The target was the bacterial CRISPR-associated endoribonuclease Cas2.

Target sequence: MARRRHLIAYDIADERRLRRVVKVMESYGERLQYSVFLCDMSPGGLARWRSEILDVIDLSVDSVVVIDVGSPGQEDLTVIGAPRTLPRSGAMIV

Starting nanobody, numbered sequentially along the chain: QVQLQESGGGLVQAGGSLRLSCAVSGSVSNIDLMGWYRQAPGKQREFVASIISSGKKQYRDSVKGRFTISRDNAKNTVYLQMNSLKPEDTAVYYCNAQFLDLGGGPTLKNYWGQGTQVTVSS

All structures and outcomes here were computed, and none was tested experimentally.

The first mutant changed the binder's aspartate 32 to glutamate and serine 50 to aspartate. Asp32, in CDR1, had formed a salt bridge with target Arg50, while Ser50, in CDR2, grazed target Leu59. The pair was predicted to be very unfavorable for binding. No reliable pose emerged, so contacts could not explain the loss.

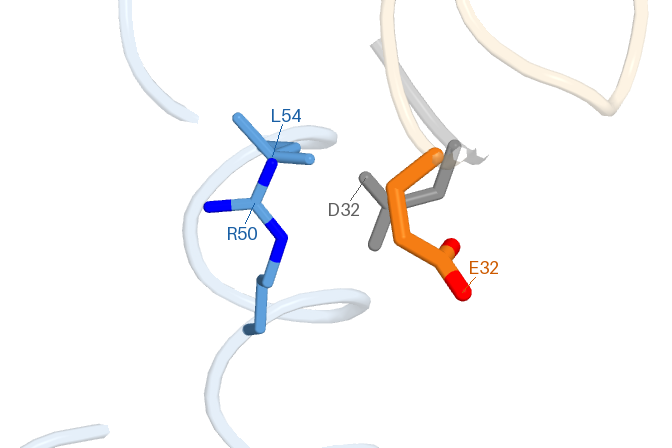
Aspartate 32 to glutamate, overlaid on the earlier pose near target Arg50 and Leu54, with the old side chain gray, the new one orange and target residues blue. In every panel, a dashed line is a polar contact in that particular model; only those that persist from model to model count as bonds in the text.

The next mutant of the starting design combined aspartate 32 to tyrosine with leucine 108 to isoleucine. Asp32 had paired with target Arg50, and Leu108, in CDR3, lay against target Arg50 and Val66. According to the model, these mutations likely diminished binding greatly. The binder could not be placed with confidence, though losing the charge opposite the arginine may have contributed.

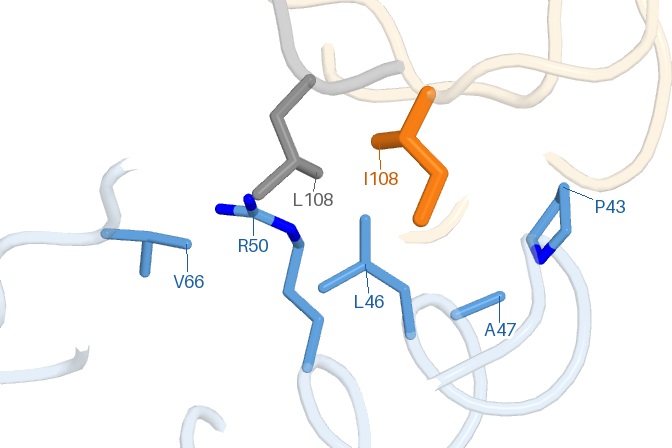
Leucine 108 to isoleucine, near target Leu46, Arg50 and Val66.

Aspartate 32 to asparagine came with isoleucine 52 to phenylalanine, replacing the partner of target Arg50 and a CDR2 residue resting on target Leu54. In this mutant, the modelled association was much weaker than in the baseline. Again the pose was uncertain. Either the missing charge or the added bulk could have been responsible.

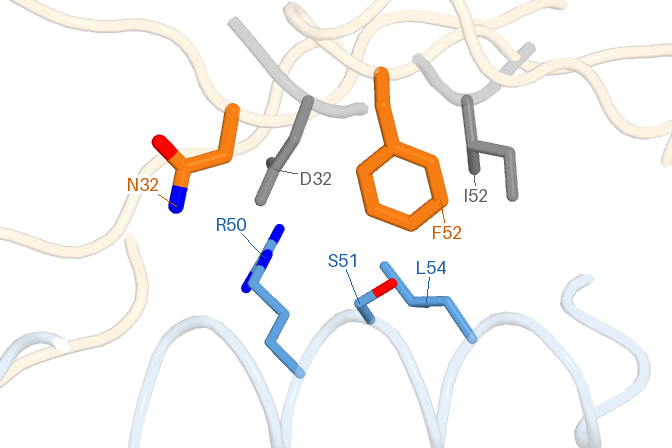
Aspartate 32 to asparagine and isoleucine 52 to phenylalanine, near target Arg50, Ser51 and Leu54.

Aspartate 32 to glutamate and isoleucine 52 to tryptophan altered the same contacts with target Arg50 and Leu54. The computed verdict was severe impairment, with no dependable pose. Every mutant so far had lost Asp32, suggesting that both its charge and its short reach mattered, although it was never mutated alone.

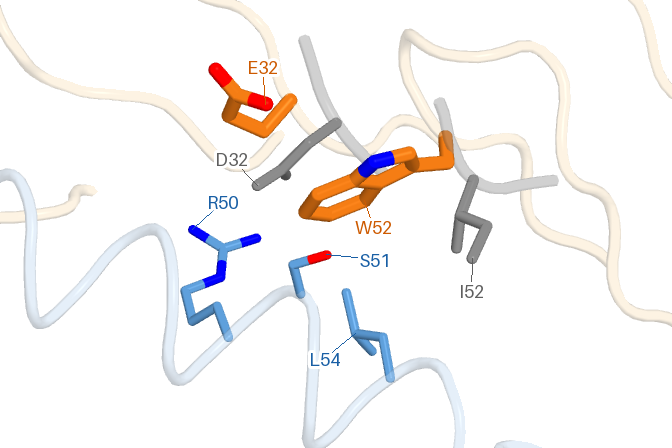
Isoleucine 52 to tryptophan and aspartate 32 to glutamate, near target Arg50, Ser51 and Leu54.

In CDR3, leucine 102 to threonine was paired with proline 106 to tyrosine. Leu102 had brushed target Pro43, and Pro106 had no consistent partner. In silico, affinity was about on par with the baseline, which remained the starting design. Thr102 made no lasting contact, while Tyr106 met target Met1 and Pro43, so a small loss and gain may have cancelled.

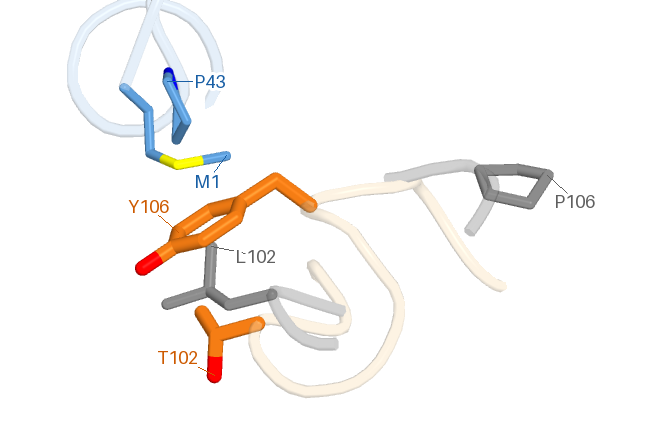
Proline 106 to tyrosine and leucine 102 to threonine, near target Met1 and Pro43, with the old binder overlaid on the new pose.

Threonine 107 to tryptophan changed a CDR3 residue that had no stable contact with the target. The predicted outcome was a large gain in binding, and this mutant became the baseline. Trp107 lay against target Arg4, His6, Ser42, Pro43 and Leu46. Binder Pro106 also reached target Asp68, while binder Leu33 left target Leu54. The broad indole ring probably covered a mixed polar and nonpolar patch that threonine was too small to span.

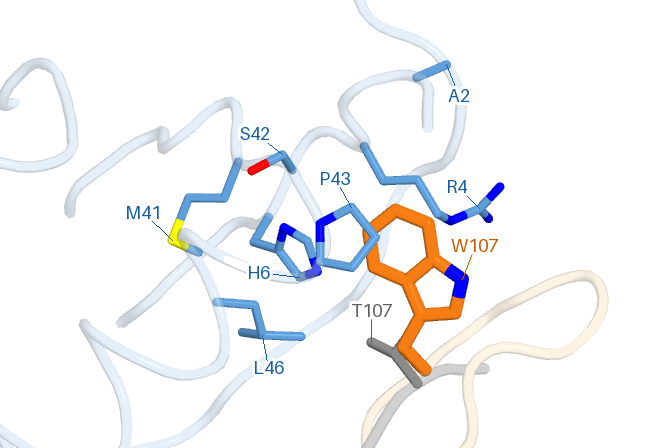
Threonine 107 to tryptophan, near target Arg4, His6, Ser42, Pro43 and Leu46.

Tryptophan 107 to leucine put a smaller, aliphatic side chain on that patch. The mutation was computed to be strongly unfavorable for binding. Leu107 kept only target Pro43 and Leu46, and binder Pro106 lost target Asp68. Hydrophobicity alone apparently could not substitute for the ring.

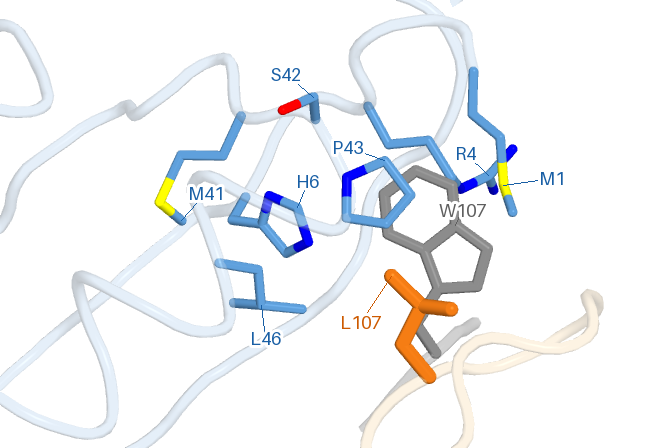
Tryptophan 107 to leucine, near target Arg4, His6, Pro43 and Leu46.

With Trp107 retained, serine 50 to threonine was combined with lysine 56 to threonine in CDR2. Ser50 had lightly touched target Leu59, and Lys56 had hydrogen-bonded to the backbone of target Asp55. The model indicated that the pair likely diminished binding. Thr50 settled against target Leu59, while Thr56 had no regular partner. The closer packing evidently did not ensure a gain, but the two mutations' effects could not be separated.

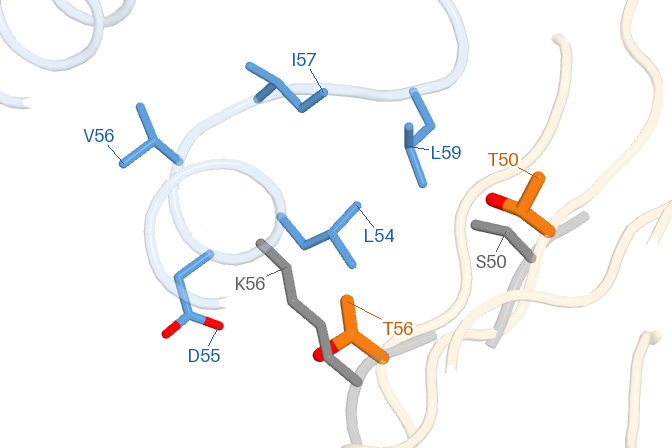
Lysine 56 to threonine and serine 50 to threonine, near target Leu54, Asp55 and Leu59.

Lysine 56 to leucine, made alone, also replaced the hydrogen-bond donor to target Asp55. Predicted binding in this mutant was about as strong as in the baseline, which stayed unchanged. Leu56 only skimmed target Leu54. The hydrogen bond thus seemed dispensable, and the previous loss more likely came from one or both threonines themselves.

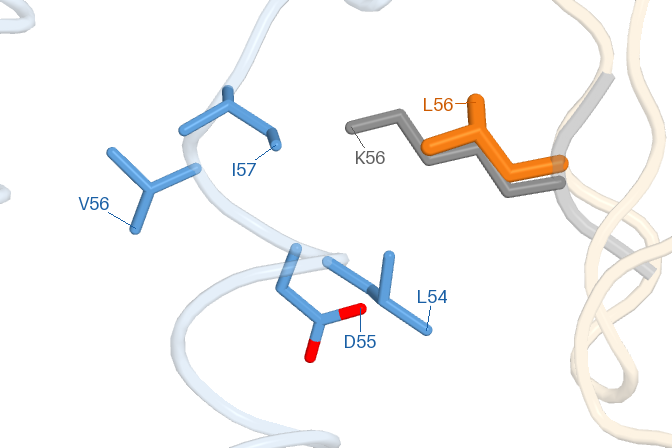
Lysine 56 to leucine, near target Leu54 and Asp55.

Tryptophan 107 to glutamate put an acid in place of the ring that covered target Arg4, Pro43 and their neighbors. The model's verdict was impairment. Glu107 found no steady partner, even in target Arg4. Binder Gln58 lost its packing against target Asp58 and Leu59, while binder Leu33 regained target Leu54. The patch seemed to favor coverage over charge, though the contacts did not explain why leucine had cost more.

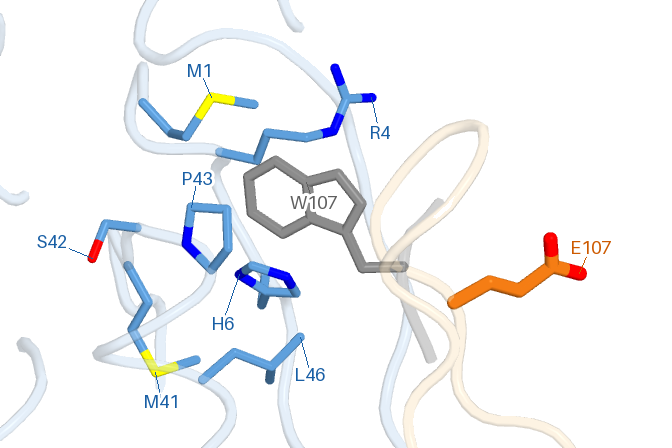
Tryptophan 107 to glutamate, near target Arg4, His6, Pro43 and Leu46.

Proline 106 to lysine changed the CDR3 residue resting on target Asp68. In silico, affinity declined relative to the baseline. Lys106 kept that contact and hydrogen-bonded to the aspartate's backbone, but sat close to the positive target Arg4. Binder Gln58 also stopped packing against target Leu59. Charge repulsion, or the loss of proline's rigidity, may have outweighed the new bond.

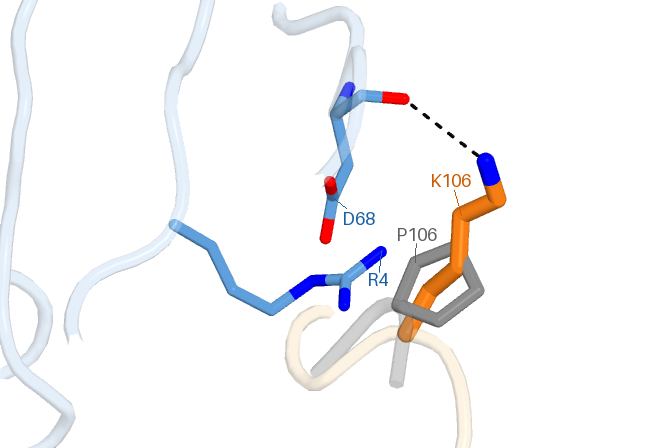
Proline 106 to lysine, near target Arg4 and Asp68.

Glutamine 58 to lysine came with leucine 108 to methionine. Gln58, in CDR2, had hydrogen-bonded to the backbone of target Ile57 and Leu59 and lain against target Asp58 and Leu59. Leu108 had touched target Arg50 and Val66. The predicted outcome was a loss of binding. Lys58 merely grazed target Ile57 and Asp58, Met108 added target Leu46, and binder Leu33 lost target Leu59. The looser fit on this target loop was a plausible cause.

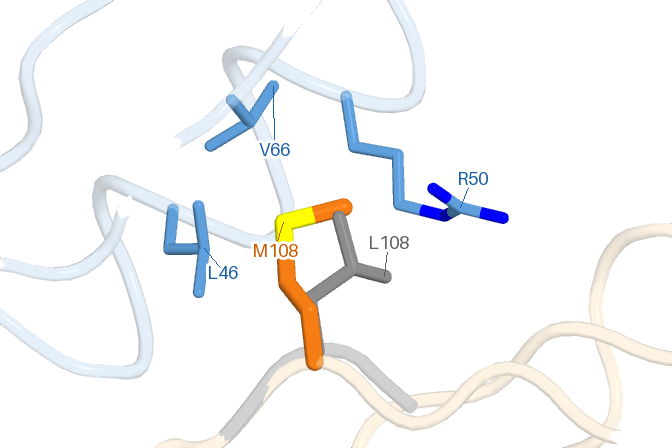
Leucine 108 to methionine, near target Leu46, Arg50 and Val66.

Leucine 100 to methionine altered a CDR3 contact with Leu46 and Ala47 on a target helix. The mutation was predicted to be roughly neutral for binding and was not kept. Met100 touched the same residues, suggesting that either nonpolar side chain suited the site.

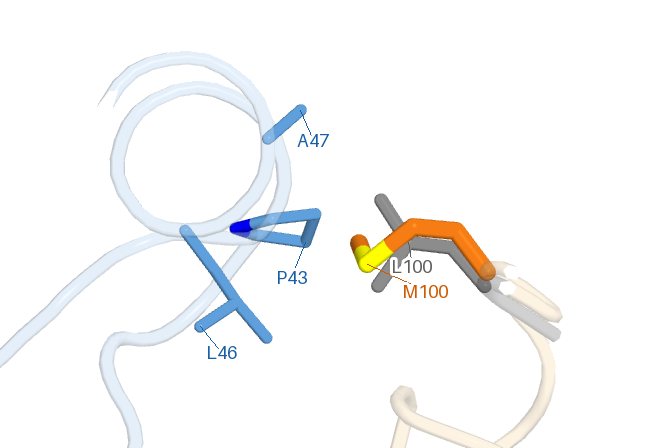
Leucine 100 to methionine, near target Pro43, Leu46 and Ala47.

Lysine 56 to histidine and tryptophan 107 to tyrosine replaced the partner of target Asp55 and the ring on the patch around target Pro43. By the model's account, they likely diminished binding. His56 made no persistent contact. Tyr107 kept target Arg4, Pro43 and Leu46 but missed His6 and Ser42, and binder Asp32 lost its packing against target Arg50. Since position 56 had tolerated leucine, the smaller ring at 107 was the likelier cause.

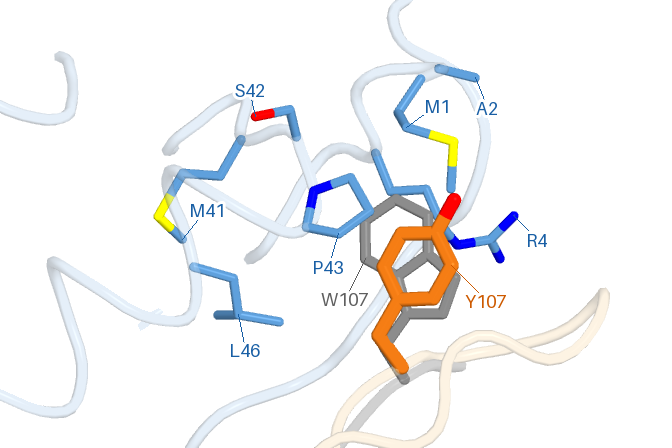
Tryptophan 107 to tyrosine, near target Arg4, Ser42, Pro43 and Leu46.

Glutamine 58 to tryptophan changed the residue that packed against and hydrogen-bonded to the target loop from Ile57 to Leu59. Modelled binding was stronger than in the baseline, and the mutation was carried forward alongside Trp107. Trp58 still bonded to the backbone of target Ile57 and lay against Asp58 and Leu59. The hydrogen bond to target Leu59 disappeared, as did that from binder Lys56 to target Asp55. A larger packing surface probably more than compensated.

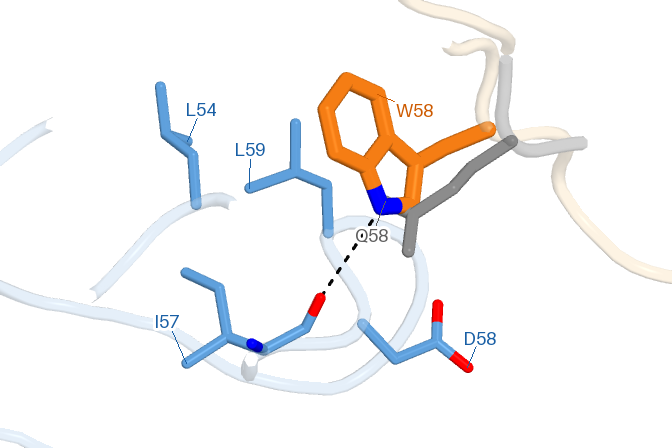
Glutamine 58 to tryptophan, near target Ile57, Asp58 and Leu59.

On this baseline, leucine 108 to methionine was tried alone at the contact with target Arg50 and Val66. The computed verdict was no real change, so leucine stayed. Met108 touched target Leu46 and Val66, while target Arg50 gained contact with binder Leu100 and lost its hydrogen bond from binder Gln98. This apparently even trade pointed to Lys58 as the problem in the earlier pairing.

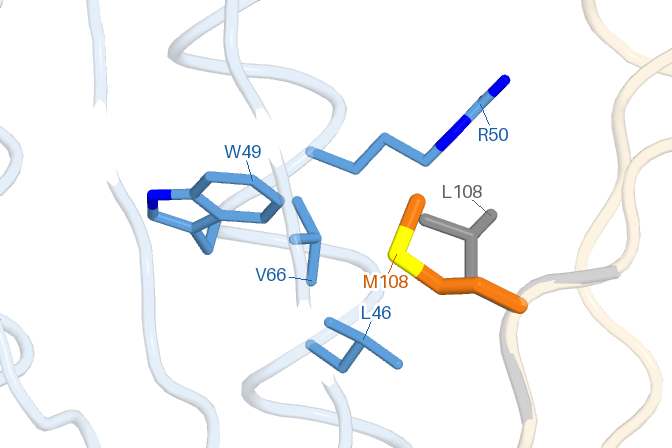
Leucine 108 to methionine, near target Leu46, Trp49, Arg50 and Val66.

Tryptophan 58 to phenylalanine was combined with leucine 102 to phenylalanine. Trp58 had engaged target Ile57, Asp58 and Leu59, and Leu102 by then rested on target Pro43. In silico, affinity improved over the baseline, and both mutations were kept. Phe58 lay against target Asp58 and Leu59 without a hydrogen bond, Phe102 stayed on target Pro43, and binder Trp107 lost target His6. Aromatic rings often pack well against proline and leucine, but neither mutation could be credited separately.

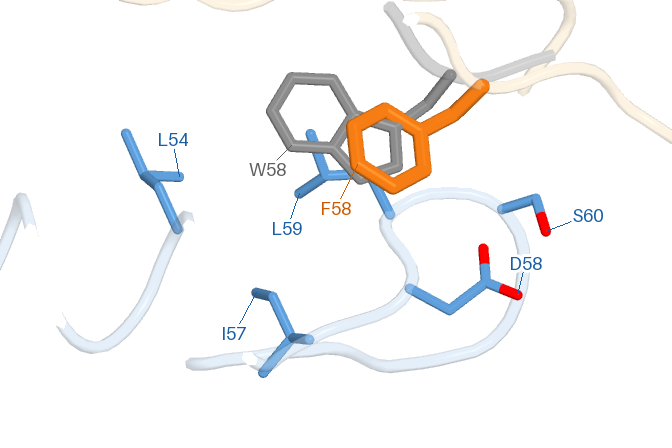
Tryptophan 58 to phenylalanine, near target Ile57, Asp58 and Leu59.

That mutant was the best overall, with a confidently modelled interface and far better predicted binding than the starting design. Its net changes were glutamine 58 to phenylalanine, leucine 102 to phenylalanine and threonine 107 to tryptophan.

Final sequence: QVQLQESGGGLVQAGGSLRLSCAVSGSVSNIDLMGWYRQAPGKQREFVASIISSGKKFYRDSVKGRFTISRDNAKNTVYLQMNSLKPEDTAVYYCNAQFLDFGGGPWLKNYWGQGTQVTVSS

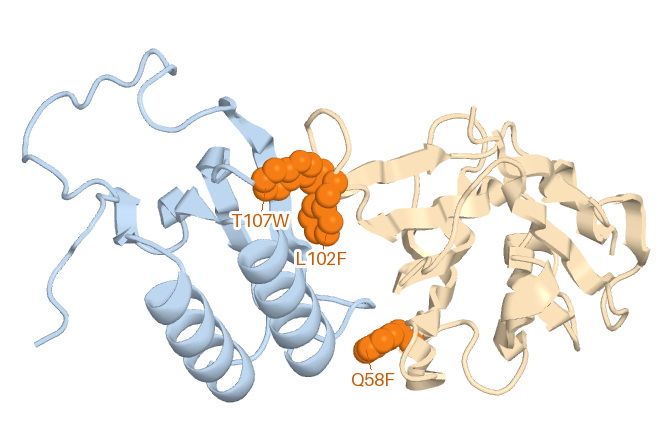
The whole final complex, with the target pale blue, the binder pale orange and side chains that differ from the start as orange spheres.

Against this target, the predictions most clearly favored tryptophan at binder position 107, spread over target Arg4, Ser42, Pro43 and Leu46. They also favored an aromatic residue at binder position 58 against target Asp58 and Leu59, and possibly phenylalanine at 102 against target Pro43. Target Arg50 was held by a salt bridge from binder Asp32 and a hydrogen bond from Gln98, flanked by nonpolar side chains at 100 and 108, where leucine and methionine both served. Binder Leu33, Phe47 and Ile52 supplied further hydrophobic cover for target Leu54 and Leu59, while Lys56 appeared replaceable by leucine. The predictions disfavored smaller or acidic residues at binder position 107, lysine at 106 and probably at 58, and every combination that replaced Asp32.